Student: The target is a bacterial GYD domain-containing protein.

Target sequence: MPAFITLVNFTDQGARSIKDSPERFEAYKALAEGLGVTVKSVHWTQGPYDLVLITEGPEEGAMLSALKMAQLGNVRTQTMRGYSASEMRGFVKKLG

Starting minibinder: MDMEALRRRLREVKRKMKAFADEVRAEVWPAGKGEVVVVIQLRLKGGREYKQITAKLSNGFEAIDKAARKVRRYRREVERASQ

All structures and binding effects here are inferred by computation, not observed.

The first candidate changes binder isoleucine 53 to valine and threonine 54 to serine, in strand 3. Ile53 grazes target Glu23, while Thr54 hydrogen-bonds to Glu23 and rests against it and Ala27. Is predicted binding preserved, improved or reduced?

Tutor: Improved, so this becomes the working design. Val53 still grazes Glu23, and Ser54 keeps the hydrogen bonds without the packing. Binder Lys70 gains a salt bridge to Glu23, and Gln52 replaces Gln41 in bonding to target Asn74. The bridge may help, but neither mutation can be credited alone.

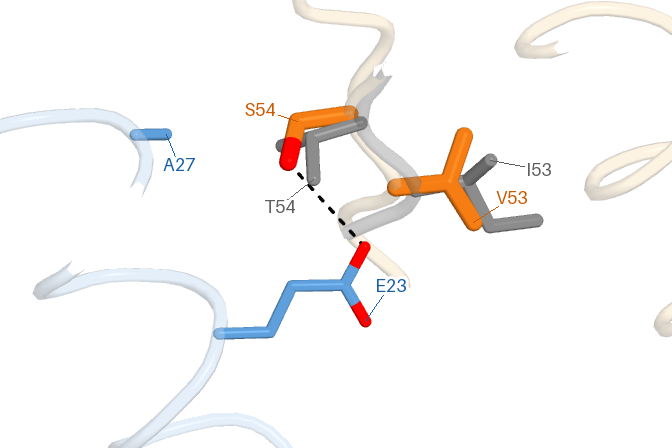
Threonine 54 to serine and isoleucine 53 to valine near Glu23 and Ala27, with old side chains gray, new ones orange and target residues blue. These views use one predicted model apiece and draw its polar contacts as dashes; some don't hold up in repeat predictions, and the text doesn't count them.

Student: Binder Lys51, in strand 3, forms a salt bridge with target Asp20. Does lysine 51 to leucine predict stronger binding, weaker binding or no change?

Tutor: Much weaker binding. Leucine hardly reaches Asp20, and binder Gln52 loses its backbone hydrogen bond to that residue. The charge pair probably helps hold the strand in place.

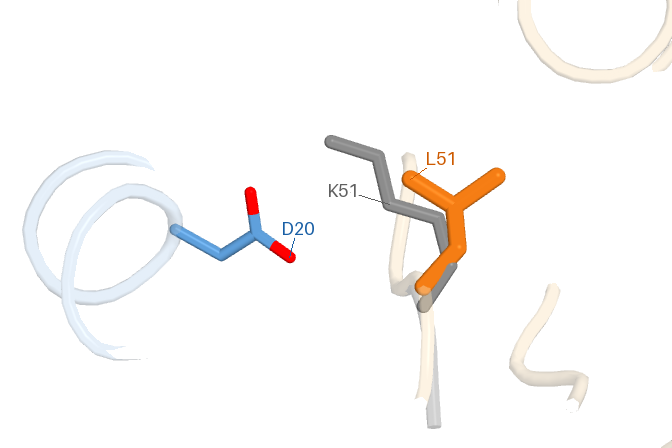
Lysine 51 to leucine, beside target Asp20.

Student: Next are alanine 31 to glutamate and serine 54 to arginine. Ala31, in strand 1, sits against target Ala30; Ser54 bonds to target Glu23. Is the modelled complex favored or disfavored?

Tutor: Strongly disfavored. No reliable binding arrangement emerges, so contacts cannot tell us which mutation is responsible.

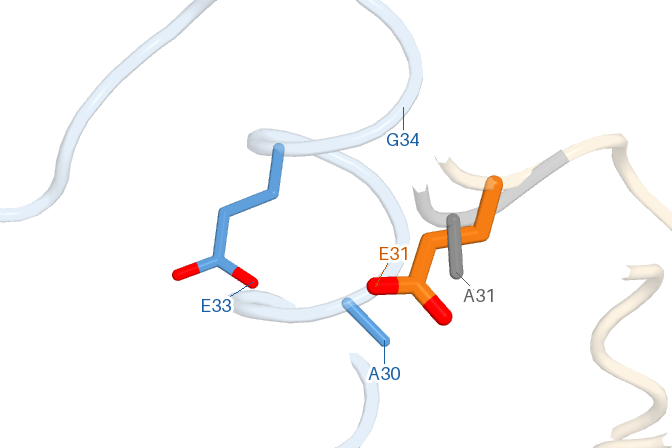
Alanine 31 to glutamate, near target Ala30, Glu33 and Gly34.

Student: Take alanine 31 to threonine, facing target Ala30, with tyrosine 50 to phenylalanine. Loop residue Tyr50 touches target Gln13 and bonds through its backbone to Ser17. Is this a stronger or weaker predicted binder than the working design?

Tutor: A weaker one. Both replacements keep those contacts, which leaves the decline unexplained.

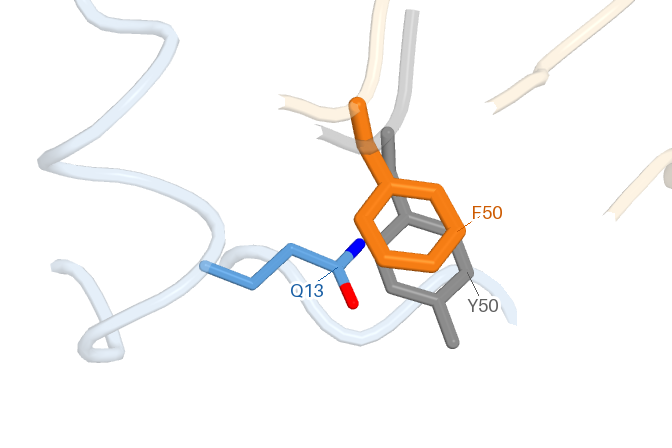
Tyrosine 50 to phenylalanine, beside target Gln13.

Student: Would alanine 31 to lysine alone, at that contact with target Ala30, disrupt predicted binding?

Tutor: Yes, it weakens. Lys31 keeps the contact and adds a salt bridge to target Glu33, and binder Trp29 reaches target Leu72, but binder Gln52 loses its bond to Asn74. Small size may matter more here than complementary charge.

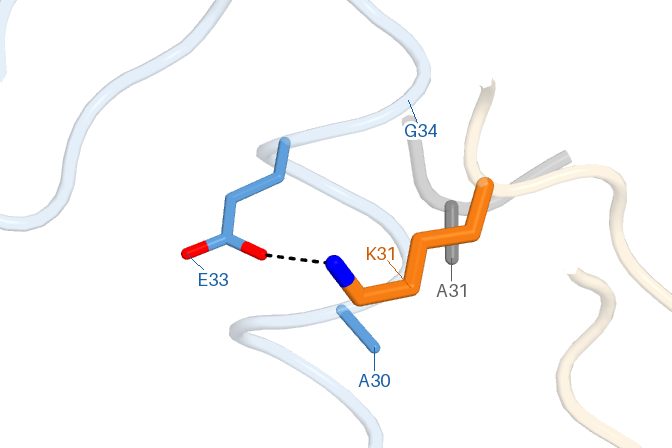
Alanine 31 to lysine, near target Ala30, Glu33 and Gly34.

Student: Binder Arg25, in strand 1, only brushes target Gln71 and Leu72. After arginine 25 to lysine, is computed binding preserved, improved or reduced?

Tutor: Preserved. Lysine bonds to Gln71's backbone and leans on Leu72, while binder Gln41 bonds to target Asn74. These additions bring no clear advantage, and arginine stays.

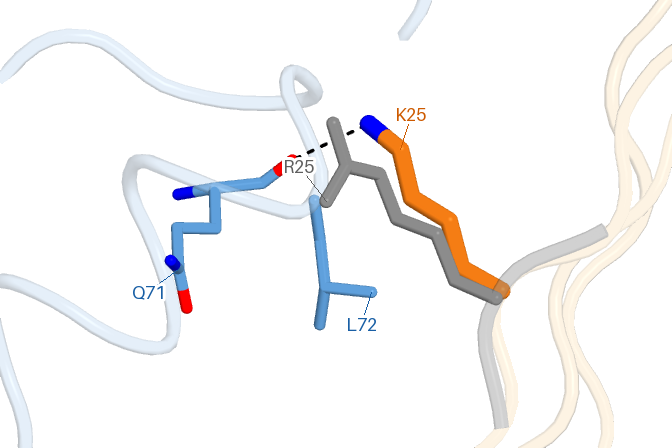
Arginine 25 to lysine, beside target Gln71 and Leu72.

Student: Binder Gln41, in strand 2, lies against target Leu72 and bonds to its backbone; loop residue Glu49 touches target Ser17. How do predictions sort glutamine 41 to alanine with glutamate 49 to tryptophan: stronger, weaker or unchanged?

Tutor: Far weaker. Ala41 makes no lasting contact, Trp49 moves to target Arg16, and binder Tyr50 and Gln52 lose their backbone bonds to Ser17 and Asp20. Alanine's short reach, tryptophan's bulk or both could be responsible.

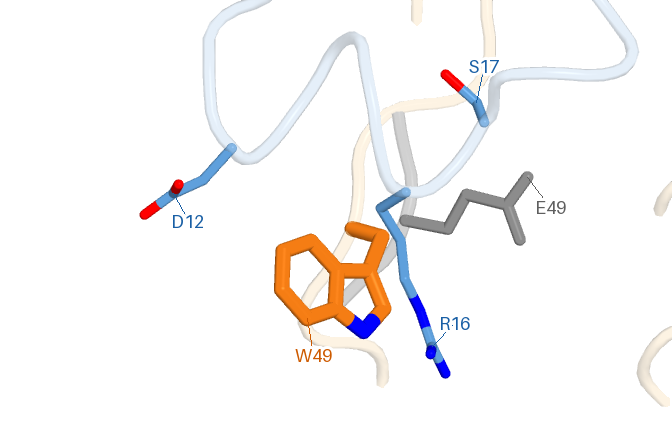
Glutamate 49 to tryptophan, near target Asp12, Arg16 and Ser17.

Student: Consider tyrosine 50 to glutamine and serine 54 to asparagine. Tyrosine meets target Gln13 and Ser17, and serine bonds to Glu23. Is association expected to be favored or disfavored?

Tutor: Neither, so the working design stands. Gln50 keeps tyrosine's contacts, suggesting the ring is dispensable. Asn54 bonds to Glu23's backbone and, like binder Trp29, touches target Ala27. Possibly offsetting this, binder Gln41 loses its Leu72 packing and Gln52 its Asn74 bond.

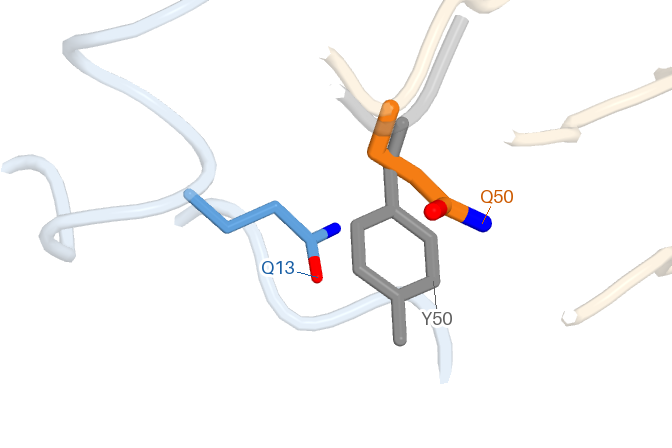
Tyrosine 50 to glutamine, beside target Gln13.

Student: Now alanine 31 to threonine accompanies glutamine 41 to phenylalanine, at the contacts with target Ala30 and Leu72 respectively. Is the modelled binder stronger or weaker?

Tutor: Much weaker, with no dependable placement on the target. Phenylalanine cannot supply glutamine's hydrogen bond, which may matter, though threonine also appears in another weakened candidate.

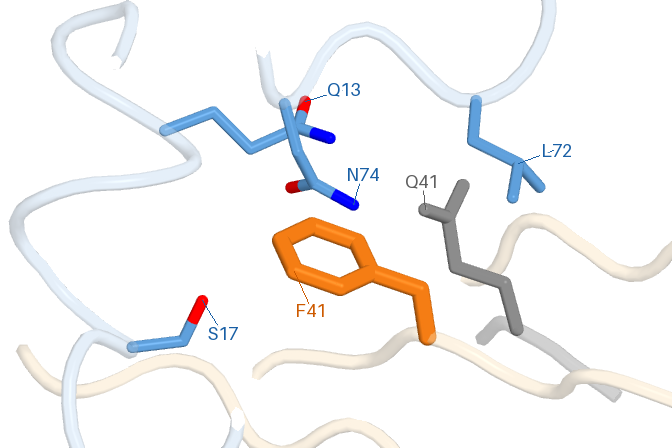
Glutamine 41 to phenylalanine, near target Gln13, Ser17, Leu72 and Asn74.

Student: In binder strand 3, Gln52 touches target Arg24 and bonds to Asp20 and Asn74, while Lys56 skims target Ala30. Would glutamine 52 to arginine with lysine 56 to phenylalanine disrupt binding?

Tutor: Yes, severely in the prediction, which leaves the binder's position uncertain. Arg52 might be repelled by target Arg24, but Phe56 could also contribute.

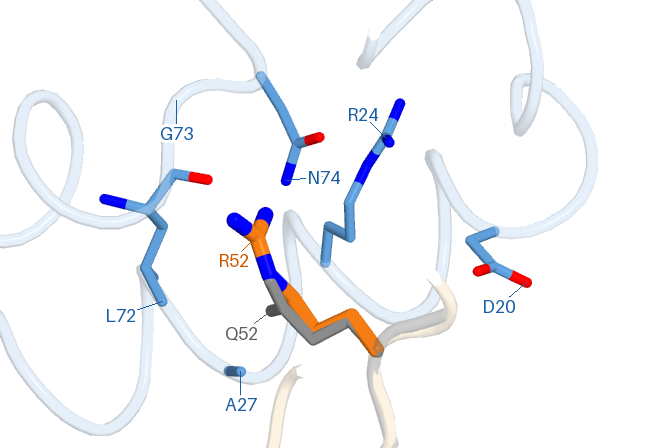
Glutamine 52 to arginine, overlaid on the earlier design's pose, near target Asp20, Arg24, Leu72 and Asn74.

Student: Binder Trp29, in strand 1, rests on target Leu31 and Lys68, and Glu49 on target Ser17. Do tryptophan 29 to phenylalanine and glutamate 49 to tyrosine preserve, improve or reduce predicted binding?

Tutor: They reduce it. Phe29 keeps its partners, but Tyr49 shifts to target Arg16 and binder Tyr50 loses its backbone bond to Ser17. As with tryptophan at 49, a large ring may unsettle the loop.

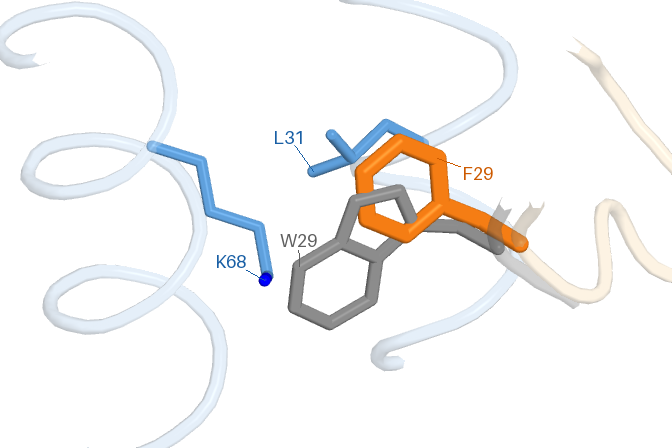
Tryptophan 29 to phenylalanine, beside target Leu31 and Lys68.

Student: What about tryptophan 29 to leucine, on that same patch, with valine 53 to leucine, where valine grazes target Glu23: stronger, weaker or unchanged?

Tutor: Far weaker, by prediction. Both leucines retain the contacts, but binder Ser54 loses its side-chain bond to Glu23, and the bond to target Asn74 passes from Gln52 to Gln41. Losing the ring or disturbing strand 3 might explain it.

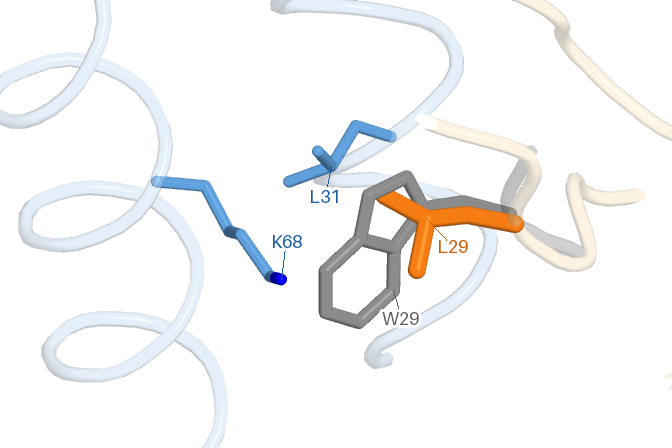
Tryptophan 29 to leucine, beside target Leu31 and Lys68.

Student: Does alanine 31 to tyrosine, where alanine meets target Ala30, favor or disfavor the computed complex?

Tutor: It strongly disfavors it, although tyrosine keeps that contact and both touches and hydrogen-bonds to target Glu33. The contacts don't explain this, but alongside lysine it suggests that large residues fit poorly here.

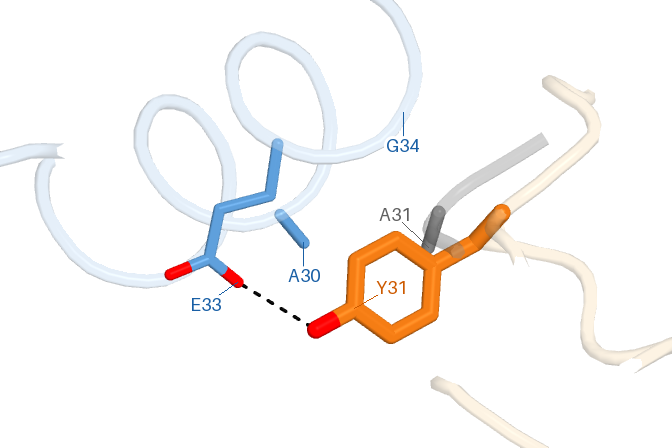
Alanine 31 to tyrosine, near target Ala30, Glu33 and Gly34.

Student: Binder Glu27, in strand 1, lies along target Lys68 in a salt bridge. Does glutamate 27 to aspartate make a stronger or weaker predicted binder?

Tutor: Neither, and glutamate stays. Aspartate loses the packing but keeps the bridge, while binder Arg25 and Val39 gain contacts with target Leu72. Either acid seems adequate.

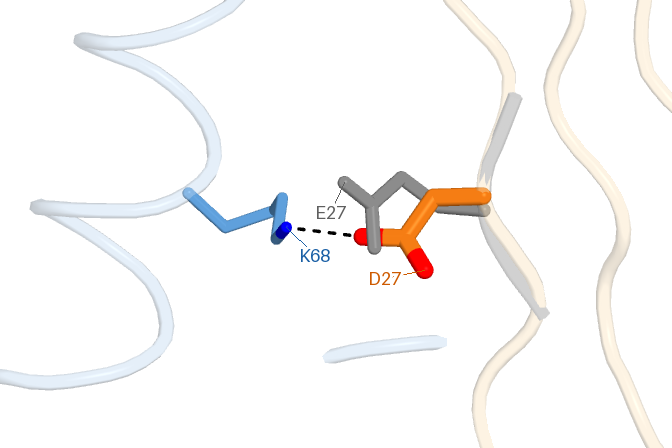
Glutamate 27 to aspartate, beside target Lys68.

Student: Would tryptophan 29 to histidine with glutamate 49 to asparagine disrupt binding? Tryptophan contacts target Leu31 and Lys68, and glutamate contacts Ser17.

Tutor: No, predicted binding improves, and both join the working design. His29 keeps tryptophan's partners, and Asn49 only brushes target Arg16 and Ser17. Binder Val37 gains packing against target Leu31, and Gln41 a bond to Asn74. A compact ring and an unobtrusive loop residue may let neighbors settle closer, though their effects aren't separated.

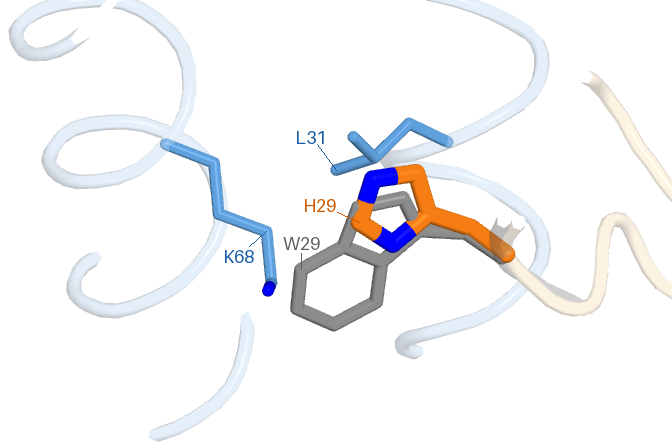
Tryptophan 29 to histidine, beside target Leu31 and Lys68.

Student: Binder Gln52 now touches target Arg24 and bonds through its backbone to Asp20. Following glutamine 52 to phenylalanine, is modelled binding preserved, improved or reduced?

Tutor: Improved, and the mutation is carried forward. The backbone bond survives, and the ring nestles among target Asp20, Glu23, Arg24, Ala27 and Leu72. It probably buries nonpolar surface, including the carbon stems of those charged side chains.

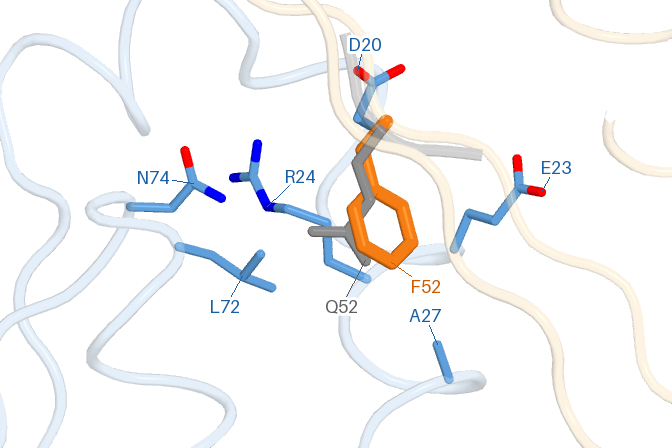
Glutamine 52 to phenylalanine, among target Asp20, Glu23, Arg24, Ala27, Leu72 and Asn74.

Student: Binder Gln41 rests on target Leu72 and bonds to its backbone and to Asn74; Asn49 grazes target Arg16. Where does glutamine 41 to asparagine with asparagine 49 to histidine fall: stronger, weaker or unchanged?

Tutor: Predicted weaker. Asn41 keeps only the bond to Leu72's backbone, and His49 presses against Arg16. New contacts from binder Arg25 and Phe52 to target Gln71 and Met69 don't compensate. Asparagine may be too short, though histidine could share the blame.

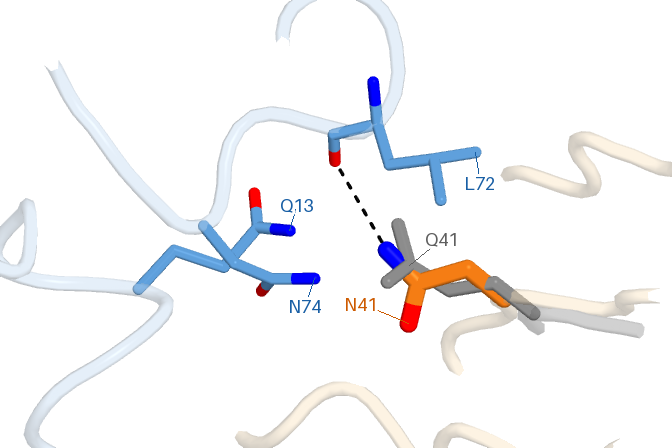
Glutamine 41 to asparagine, near target Gln13, Leu72 and Asn74.

Student: Which design comes out best overall?

Tutor: The one carrying His29, Asn49, Phe52, Val53 and Ser54. It is predicted to bind far better than the start, with a confidently modelled interface.

Final sequence: MDMEALRRRLREVKRKMKAFADEVRAEVHPAGKGEVVVVIQLRLKGGRNYKFVSAKLSNGFEAIDKAARKVRRYRREVERASQ

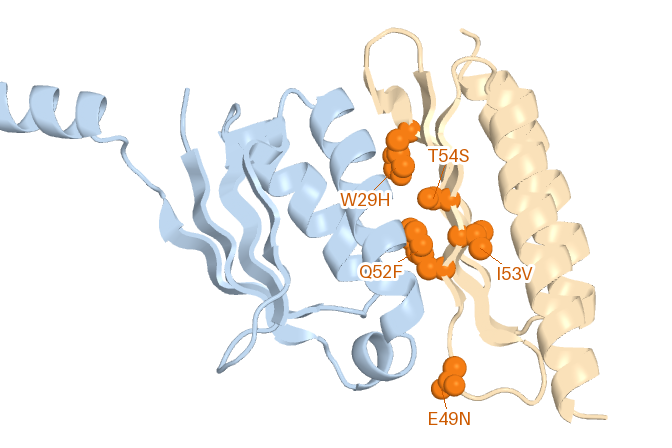
The final complex, with the target pale blue, the binder pale orange and side chains that differ from the start as orange spheres.

Student: What does this target want from a binder?

Tutor: The predictions favor a strand whose backbone, at positions 52 and 54, bonds to target Asp20 and Glu23, with binder Lys51 and Lys70 pairing with those acids. They favor phenylalanine at 52, reaching target Ala27 and Leu72, and a small hydrogen-bonding residue at 54.

Around that core, they favor alanine at 31 against target Ala30 and accept either acid at 27 opposite target Lys68. Paired mutations point more tentatively to glutamine at 41 for target Leu72 and Asn74, histidine at 29 against target Leu31 and Lys68, and a modest polar residue at 49.

They argue against enlarging binder Ala31 or removing Lys51's charge and, less certainly, against rings at 49, arginine at 52 or 54, and replacing Gln41.